The binding site on this tail assembly chaperone poses a mixed chemical problem. Its helices and a connecting loop present many acidic side chains, some lysines and a patch of leucine, isoleucine and methionine. A binder has to cover nonpolar surface while accommodating the charges around it. The binder here is a 114-residue nanobody (VHH). All structures and outcomes below come from computational prediction, with nothing measured experimentally.

Target sequence: MANVNFDFNKVKRSFMTVTLKDNRRIVVKMPMKKTFEKLTALQEIDTESMTAEDAMDTMGGLCAEILSNNMTRERVTVQEITENYDIEEMEALIDAYMEFAGGVKNDPN

Starting nanobody: DVQLQESGGGLVQAGGSLRLSCAASGSIDLLLIMGWWRQAPGKEREFVARITATDVPKLADSVKGRFTISIDSAENTLALQMNRLKPEDTAVYYCFALRRRQYWGQGTQVTVSS

In silico complex, binder last:
Amino acid sequence: MANVNFDFNKVKRSFMTVTLKDNRRIVVKMPMKKTFEKLTALQEIDTESMTAEDAMDTMGGLCAEILSNNMTRERVTVQEITENYDIEEMEALIDAYMEFAGGVKNDPN
Amino acid sequence: DVQLQESGGGLVQAGGSLRLSCAASGSIDLLLIMGWWRQAPGKEREFVARITATDVPKLADSVKGRFTISIDSAENTLALQMNRLKPEDTAVYYCFALRRRQYWGQGTQVTVSS
Repeated sequence: MANVNFDFNKVKRSFMTVTLKDNRRIVVKMPMKKTFEKLTALQEIDTESMTAEDAMDTMGGLCAEILSNNMTRERVTVQEITENYDIEEMEALIDAYMEFAGGVKNDPN
Repeated sequence: DVQLQESGGGLVQAGGSLRLSCAASGSIDLLLIMGWWRQAPGKEREFVARITATDVPKLADSVKGRFTISIDSAENTLALQMNRLKPEDTAVYYCFALRRRQYWGQGTQVTVSS
């Protein structure tokens, strides 16, 4: 083989579309390593180890990080999440995102 | 296991400043929460400040505006900048971290004289 070209800009991307309560559609990308590690740590934690406020701040921050990793570089702030979403909604987003990240990586084609 | 080691405590006059540091074994970026609690003689341990892995800080009302909490990922340390110190800030300051469970440092003495 005389020449092989690989172009990271042409890799087909998996994405997840999230519709926010104000009907904005955010097209989020796969997690980068640091985000994935934080989400994994959250899933492994003893639920009695956090106060409700610490859980809201930690989960809200992770939701904002997930949503801010998107195709349009739109920023979603922690405050926007913590002021408008409850813990059940944050958990639902995190669970859906982890399924997206894990399911795509395990797809055999 | 996470091991935590505090430094920077000491004696300072009222109105002065100190900066506490907490070094963690392993990557600080894997900790969900890091923070500081303090215990004065004869009192229960009380919350001072914490910061989440996504840089969301919370400070106790008694220290807001005077103390700042931050993480230095490059140095793998947690810091507490304490300004305008008062005698009532005198305590042993403990670093804590949360990953799967809580981890605590040995504590560092801060003494603020009049």

Numbering is sequential along each chain, rather than by an antibody scheme. Each mutant carries one nanobody mutation and is compared with the parent, the best design up to that point.

## Mutant 1: position 98

Leu98 to Ile, in CDR3, improves predicted binding. Both isomers lie against target Ile45, Ser49 and Met50. Hydrogen bonds appear nearby, between the backbones of binder Arg100 and target Asp46, and from binder Gln102 to the backbone of target Ser49. The β-branched side chain may settle the loop into a more favorable shape. This mutant becomes the parent.

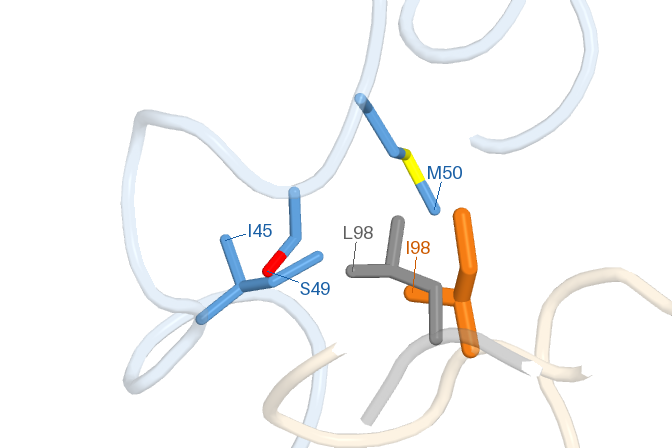
Leu98 to Ile beside Ile45, Ser49 and Met50, with the old side chain gray, the new one orange and target residues blue. Here and below, any dashes link polar atoms that lie close in one sampled model; only those that persist from model to model count as bonds in the text.

## Mutant 2: position 58

With Lys58 to His in CDR2, predicted affinity decreases sharply. Lysine forms a salt bridge with target Glu53, which the shorter, mostly neutral histidine hardly reaches. Losing that charge pair probably accounts for the drop, and Lys58 stays.

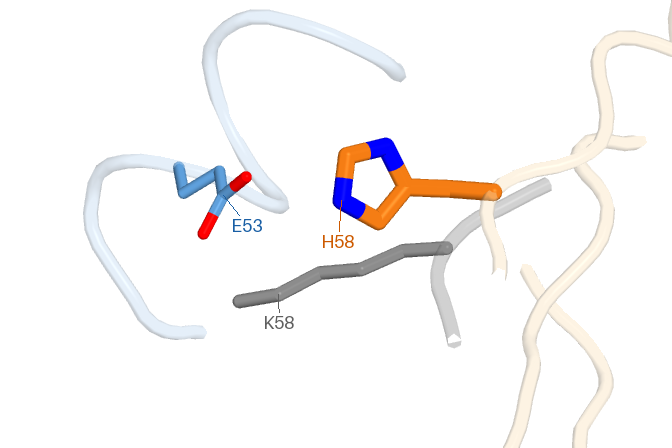
Lys58 to His next to target Glu53.

## Mutant 3: position 32

Leu32 to Arg, in CDR1, greatly reduces predicted binding. Leucine nestles among target Lys38, Ala41, Leu42, Met50 and Thr58. The mutant cannot be placed reliably on the target, so its contacts are unknown, but burying a charge in this largely nonpolar pocket is likely to be costly. Leucine is retained.

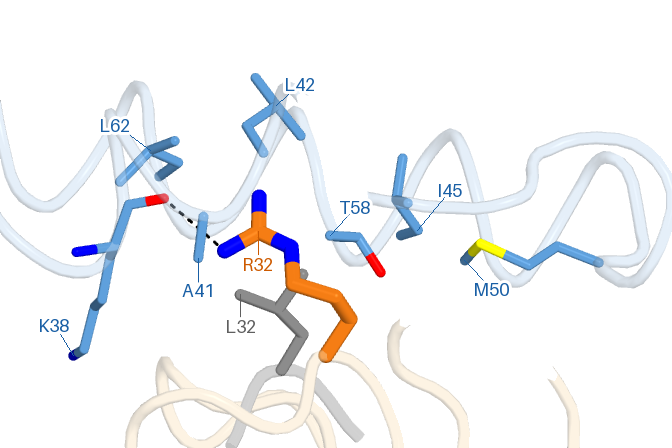
Leu32 to Arg among target Lys38, Ala41, Leu42, Ile45, Met50, Thr58 and Leu62.

## Mutant 4: position 102

Predicted affinity increases with Gln102 to Lys in CDR3. Glutamine rests on target Ser49 and hydrogen-bonds to its backbone, whereas lysine only grazes it. Direct contacts do not explain the gain, though added positive charge may suit this acidic surface at longer range. The mutation is carried forward.

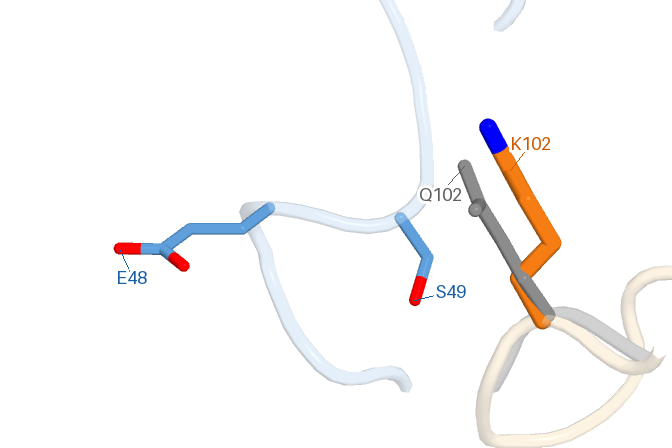
Gln102 to Lys near target Glu48 and Ser49.

## Mutant 5: position 30

Leu30 to Trp, in CDR1, leaves predicted binding essentially unchanged. Leucine contacts target Lys34 and Glu37, while the indole lies on Thr40 instead. Elsewhere, binder Leu32 trades target Met50 for Ile45, CDR2 gains contact with target Lys38 and Leu62, and binder Arg100 loses its backbone bond to target Asp46. Gains and losses seem to cancel, and the parent stands.

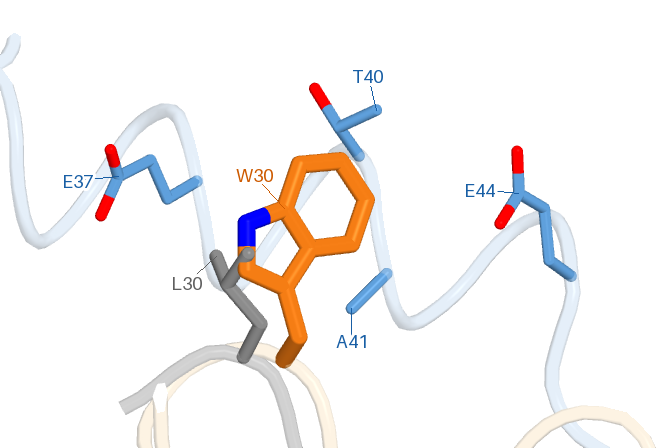
Leu30 to Trp near target Glu37, Thr40, Ala41 and Glu44, with the old binder overlaid on the new pose.

## Mutant 6: position 50

Changing Arg50 to Asn in CDR2 causes a large decrease in predicted affinity. Arginine forms salt bridges with target Asp54 and Asp57, while asparagine offers just a hydrogen bond to Asp54. Binder Lys58 turns from target Glu53 to Asp54, apparently without making up for the missing charge. Arg50 is kept.

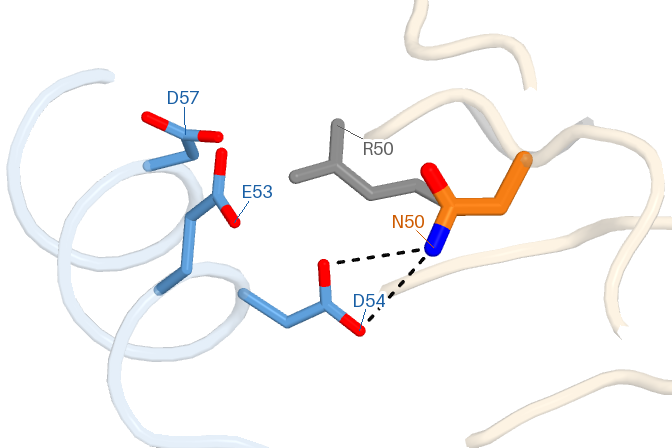
Arg50 to Asn facing target Glu53, Asp54 and Asp57.

## Mutant 7: position 30

For Leu30 to Phe, predicted binding is reduced. The ring keeps target Glu37 but loses Lys34, and binder Leu32 and Arg100 lose touch with target Thr58 and Ala41, respectively. A flat ring may fit here less well than leucine, although the tolerated tryptophan argues against a simple size limit. The parent stays.

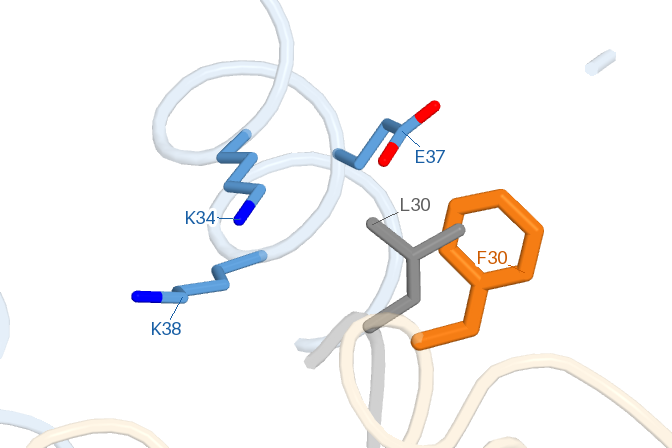
Leu30 to Phe beside target Lys34, Glu37 and Lys38.

## Mutant 8: position 29

Asp29 to Tyr, in CDR1, makes no appreciable difference to predicted binding. The salt bridge to target Lys34 gives way to aromatic packing against Lys34 and Lys38. New hydrogen bonds join binder Ser27 to target Glu37 and the binder's Ala53 backbone to target Lys38, plausibly offsetting the lost charge pair. The mutation is not adopted.

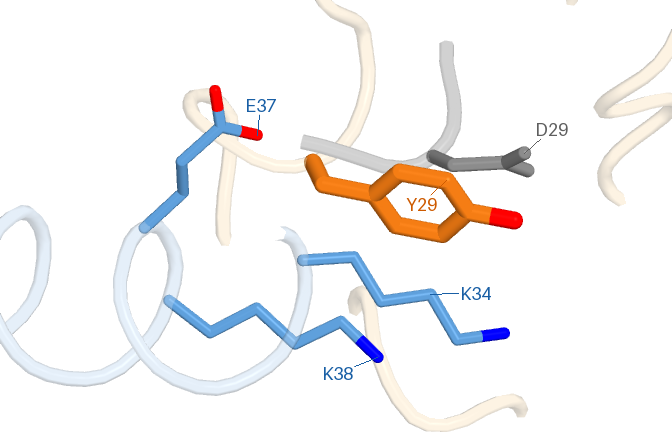
Asp29 to Tyr with target Lys34, Glu37 and Lys38.

## Mutant 9: position 30

Predicted affinity decreases with Leu30 to Ser. The small polar side chain gives up leucine's packing on target Lys34 and Glu37 and merely brushes Ala41. Binder Asp29 now sits near the like-charged target Glu37, and binder Arg100 loses its salt bridge to target Glu44. These changes may all contribute, and leucine remains.

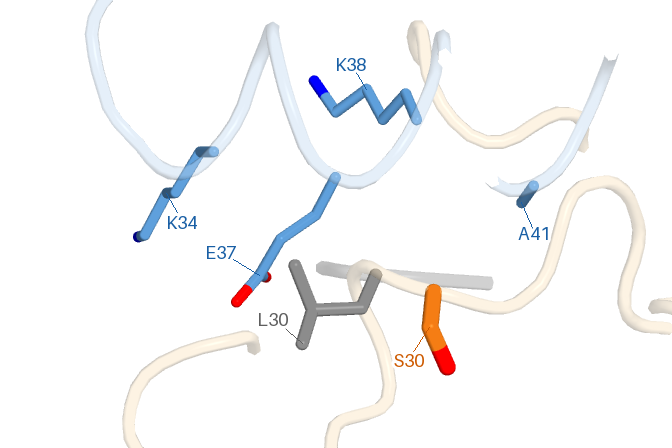
Leu30 to Ser near target Lys34, Glu37, Lys38 and Ala41.

## Mutant 10: position 30

Leu30 to Asp reduces predicted binding. Where leucine rests on target Lys34 and Glu37, aspartate makes only marginal contact with Glu37 and Ala41. Replacing a nonpolar surface with a carboxylate near a glutamate is probably unfavorable, and the mutant is set aside.

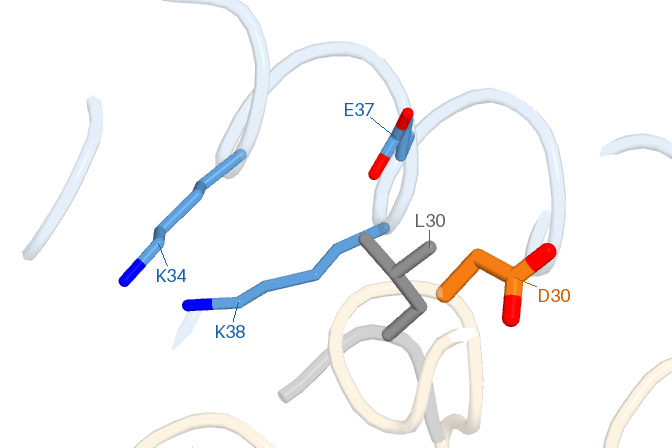
Leu30 to Asp alongside target Lys34, Glu37 and Lys38.

## Mutant 11: position 50

When Arg50 changes to Leu, predicted affinity decreases steeply. The salt bridges to target Asp54 and Asp57 vanish, and binder Thr52 and Val56 also lose contact with Asp57. Binder Lys58 again shifts to Asp54. With both polar and nonpolar neutral replacements faring poorly, arginine's charge and reach appear to be what matters. It stays in the parent.

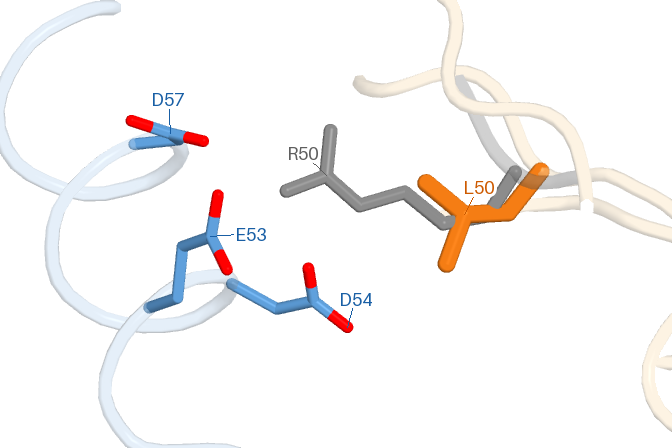
Arg50 to Leu opposite target Glu53, Asp54 and Asp57.

## Mutant 12: position 102

Predicted binding is reduced by Lys102 to His. Either side chain only skims target Ser49, but some packing is lost elsewhere, including that of binder Ile98 on target Met50. Lysine outperforms both glutamine and histidine, consistent with a benefit from its full positive charge, and is retained.

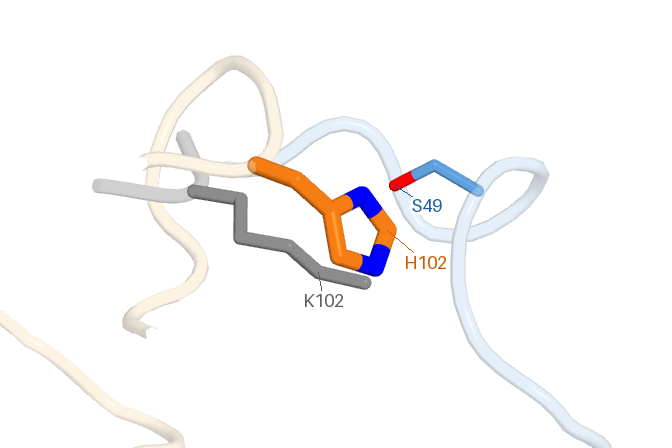
Lys102 to His near target Ser49.

## Mutant 13: position 101

Arg101 to Gln, in CDR3, leaves predicted affinity about level. Both residues have minimal contact with target Ser49, and the remaining interface is undisturbed. Positive charge evidently does not help equally at every position along this loop. The parent keeps arginine.

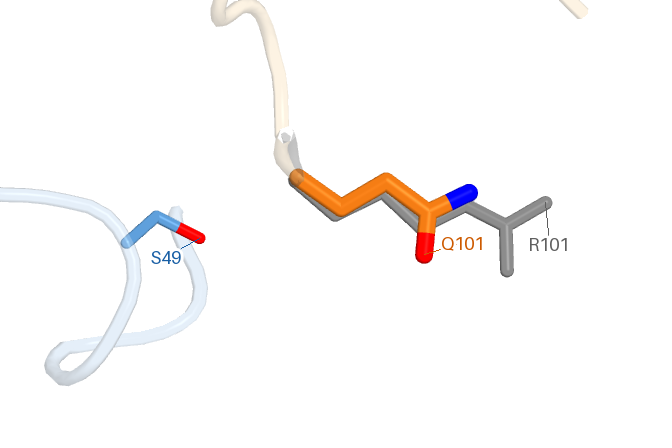
Arg101 to Gln near target Ser49.

## Mutant 14: position 56

With Val56 to Ile in CDR2, predicted binding is effectively unchanged. Both β-branched residues contact target Asp57 and Val78, so the extra carbon finds no new partner. Some packing by binder Arg50 and Ile98 is lost without evident cost. Valine stays.

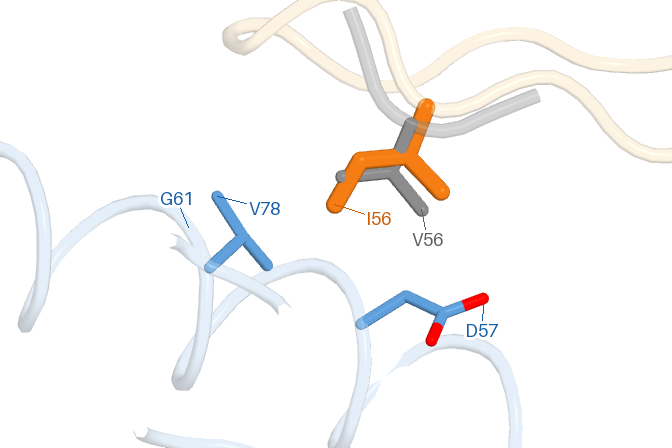
Val56 to Ile beside target Asp57, Gly61 and Val78.

## Mutant 15: position 53

Ala53 to Ser, in CDR2, increases predicted affinity. Alanine lies just within reach of target Lys38, and serine lightly touches both Lys38 and Leu62. A small hydroxyl may suit this partly polar spot, but no new hydrogen bond appears and the contacts leave the gain unexplained. This mutant is the new parent.

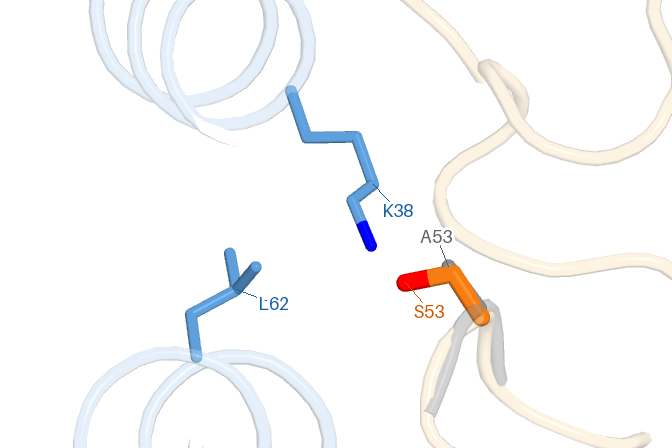
Ala53 to Ser near target Lys38 and Leu62.

## Mutant 16: position 56

Val56 to Ile, now alongside Ser53, has no clear effect on predicted binding. Isoleucine meets target Asp57 and Val78 just as valine does, with no changes elsewhere. The position seems to accept either, and the parent is kept.

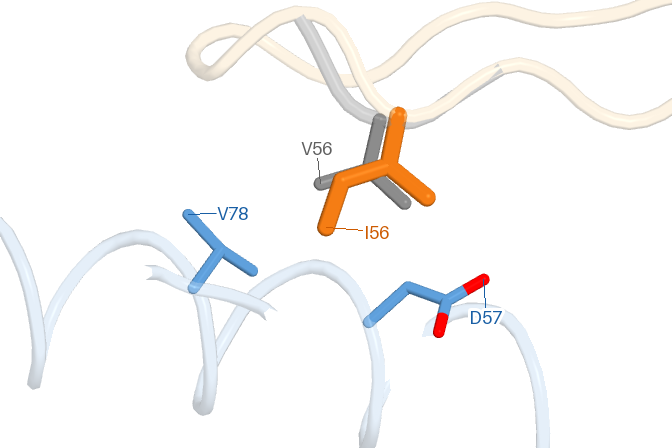
Val56 to Ile against target Asp57 and Val78.

## Mutant 17: position 58

For Lys58 to Tyr, predicted affinity decreases. The ring preserves packing on target Glu53 but cannot form lysine's salt bridge. That packing, plus a new hydrogen bond from binder Arg50 to the Glu53 backbone, may explain why the loss is milder than with histidine. Lysine is retained.

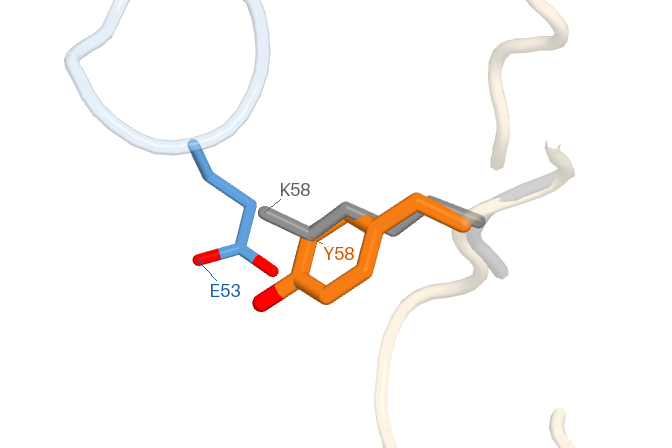
Lys58 to Tyr next to target Glu53.

## Mutant 18: position 30

Leu30 to Ile results in reduced predicted binding. Isoleucine keeps target Glu37 but loses Lys34, and neighboring binder Asp29 loses its salt bridge to that lysine. Branching nearer the backbone may shift CDR1, so hydrophobicity alone seems insufficient here. The mutation is dropped.

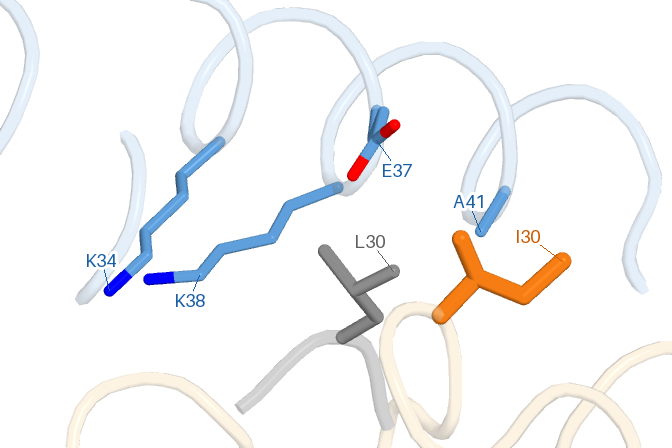
Leu30 to Ile among target Lys34, Glu37, Lys38 and Ala41.

## The resulting design

The best design is mutant 15, combining Leu98 to Ile, Gln102 to Lys and Ala53 to Ser. Its predicted binding is greatly improved over the starting nanobody, and its interface is modelled with confidence.

Final nanobody: DVQLQESGGGLVQAGGSLRLSCAASGSIDLLLIMGWWRQAPGKEREFVARITSTDVPKLADSVKGRFTISIDSAENTLALQMNRLKPEDTAVYYCFAIRRRKYWGQGTQVTVSS

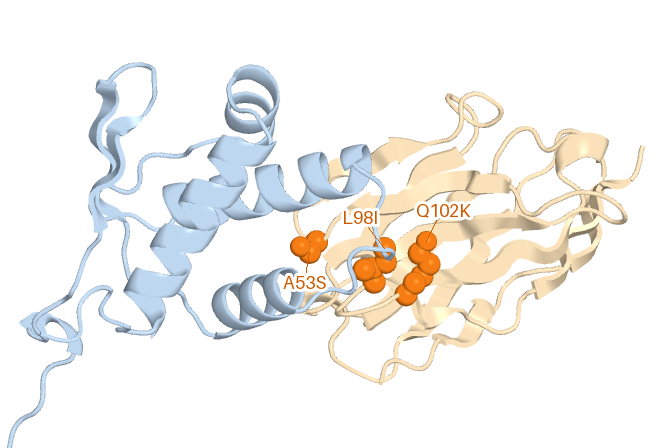
The final complex, with the target pale blue, the binder pale orange and side chains that differ from the start as orange spheres.

## What this target wants

The predictions favor long cationic side chains facing the acidic helix: binder Arg50 against target Asp54 and Asp57, and binder Lys58 against target Glu53. They also favor aliphatic residues on the nonpolar patch, with binder Leu32 by target Ala41, Leu42 and Met50, and binder Ile98 by target Ser49 and Met50. Binder Ile33 (on target Met50) and Arg100 (paired with target Glu44) also contribute contacts, though neither is varied.

At the binder's margins, lysine is preferred at 102 and serine at 53, for less certain reasons. Position 30 favors leucine, matched only by tryptophan in a different arrangement. Positions 29, 56 and 101 tolerate the substitutions tried.

The predictions argue most strongly against neutralizing binder positions 50 or 58 and against placing arginine at 32. Small polar or acidic residues at 30 are also disfavored, as are phenylalanine and isoleucine there.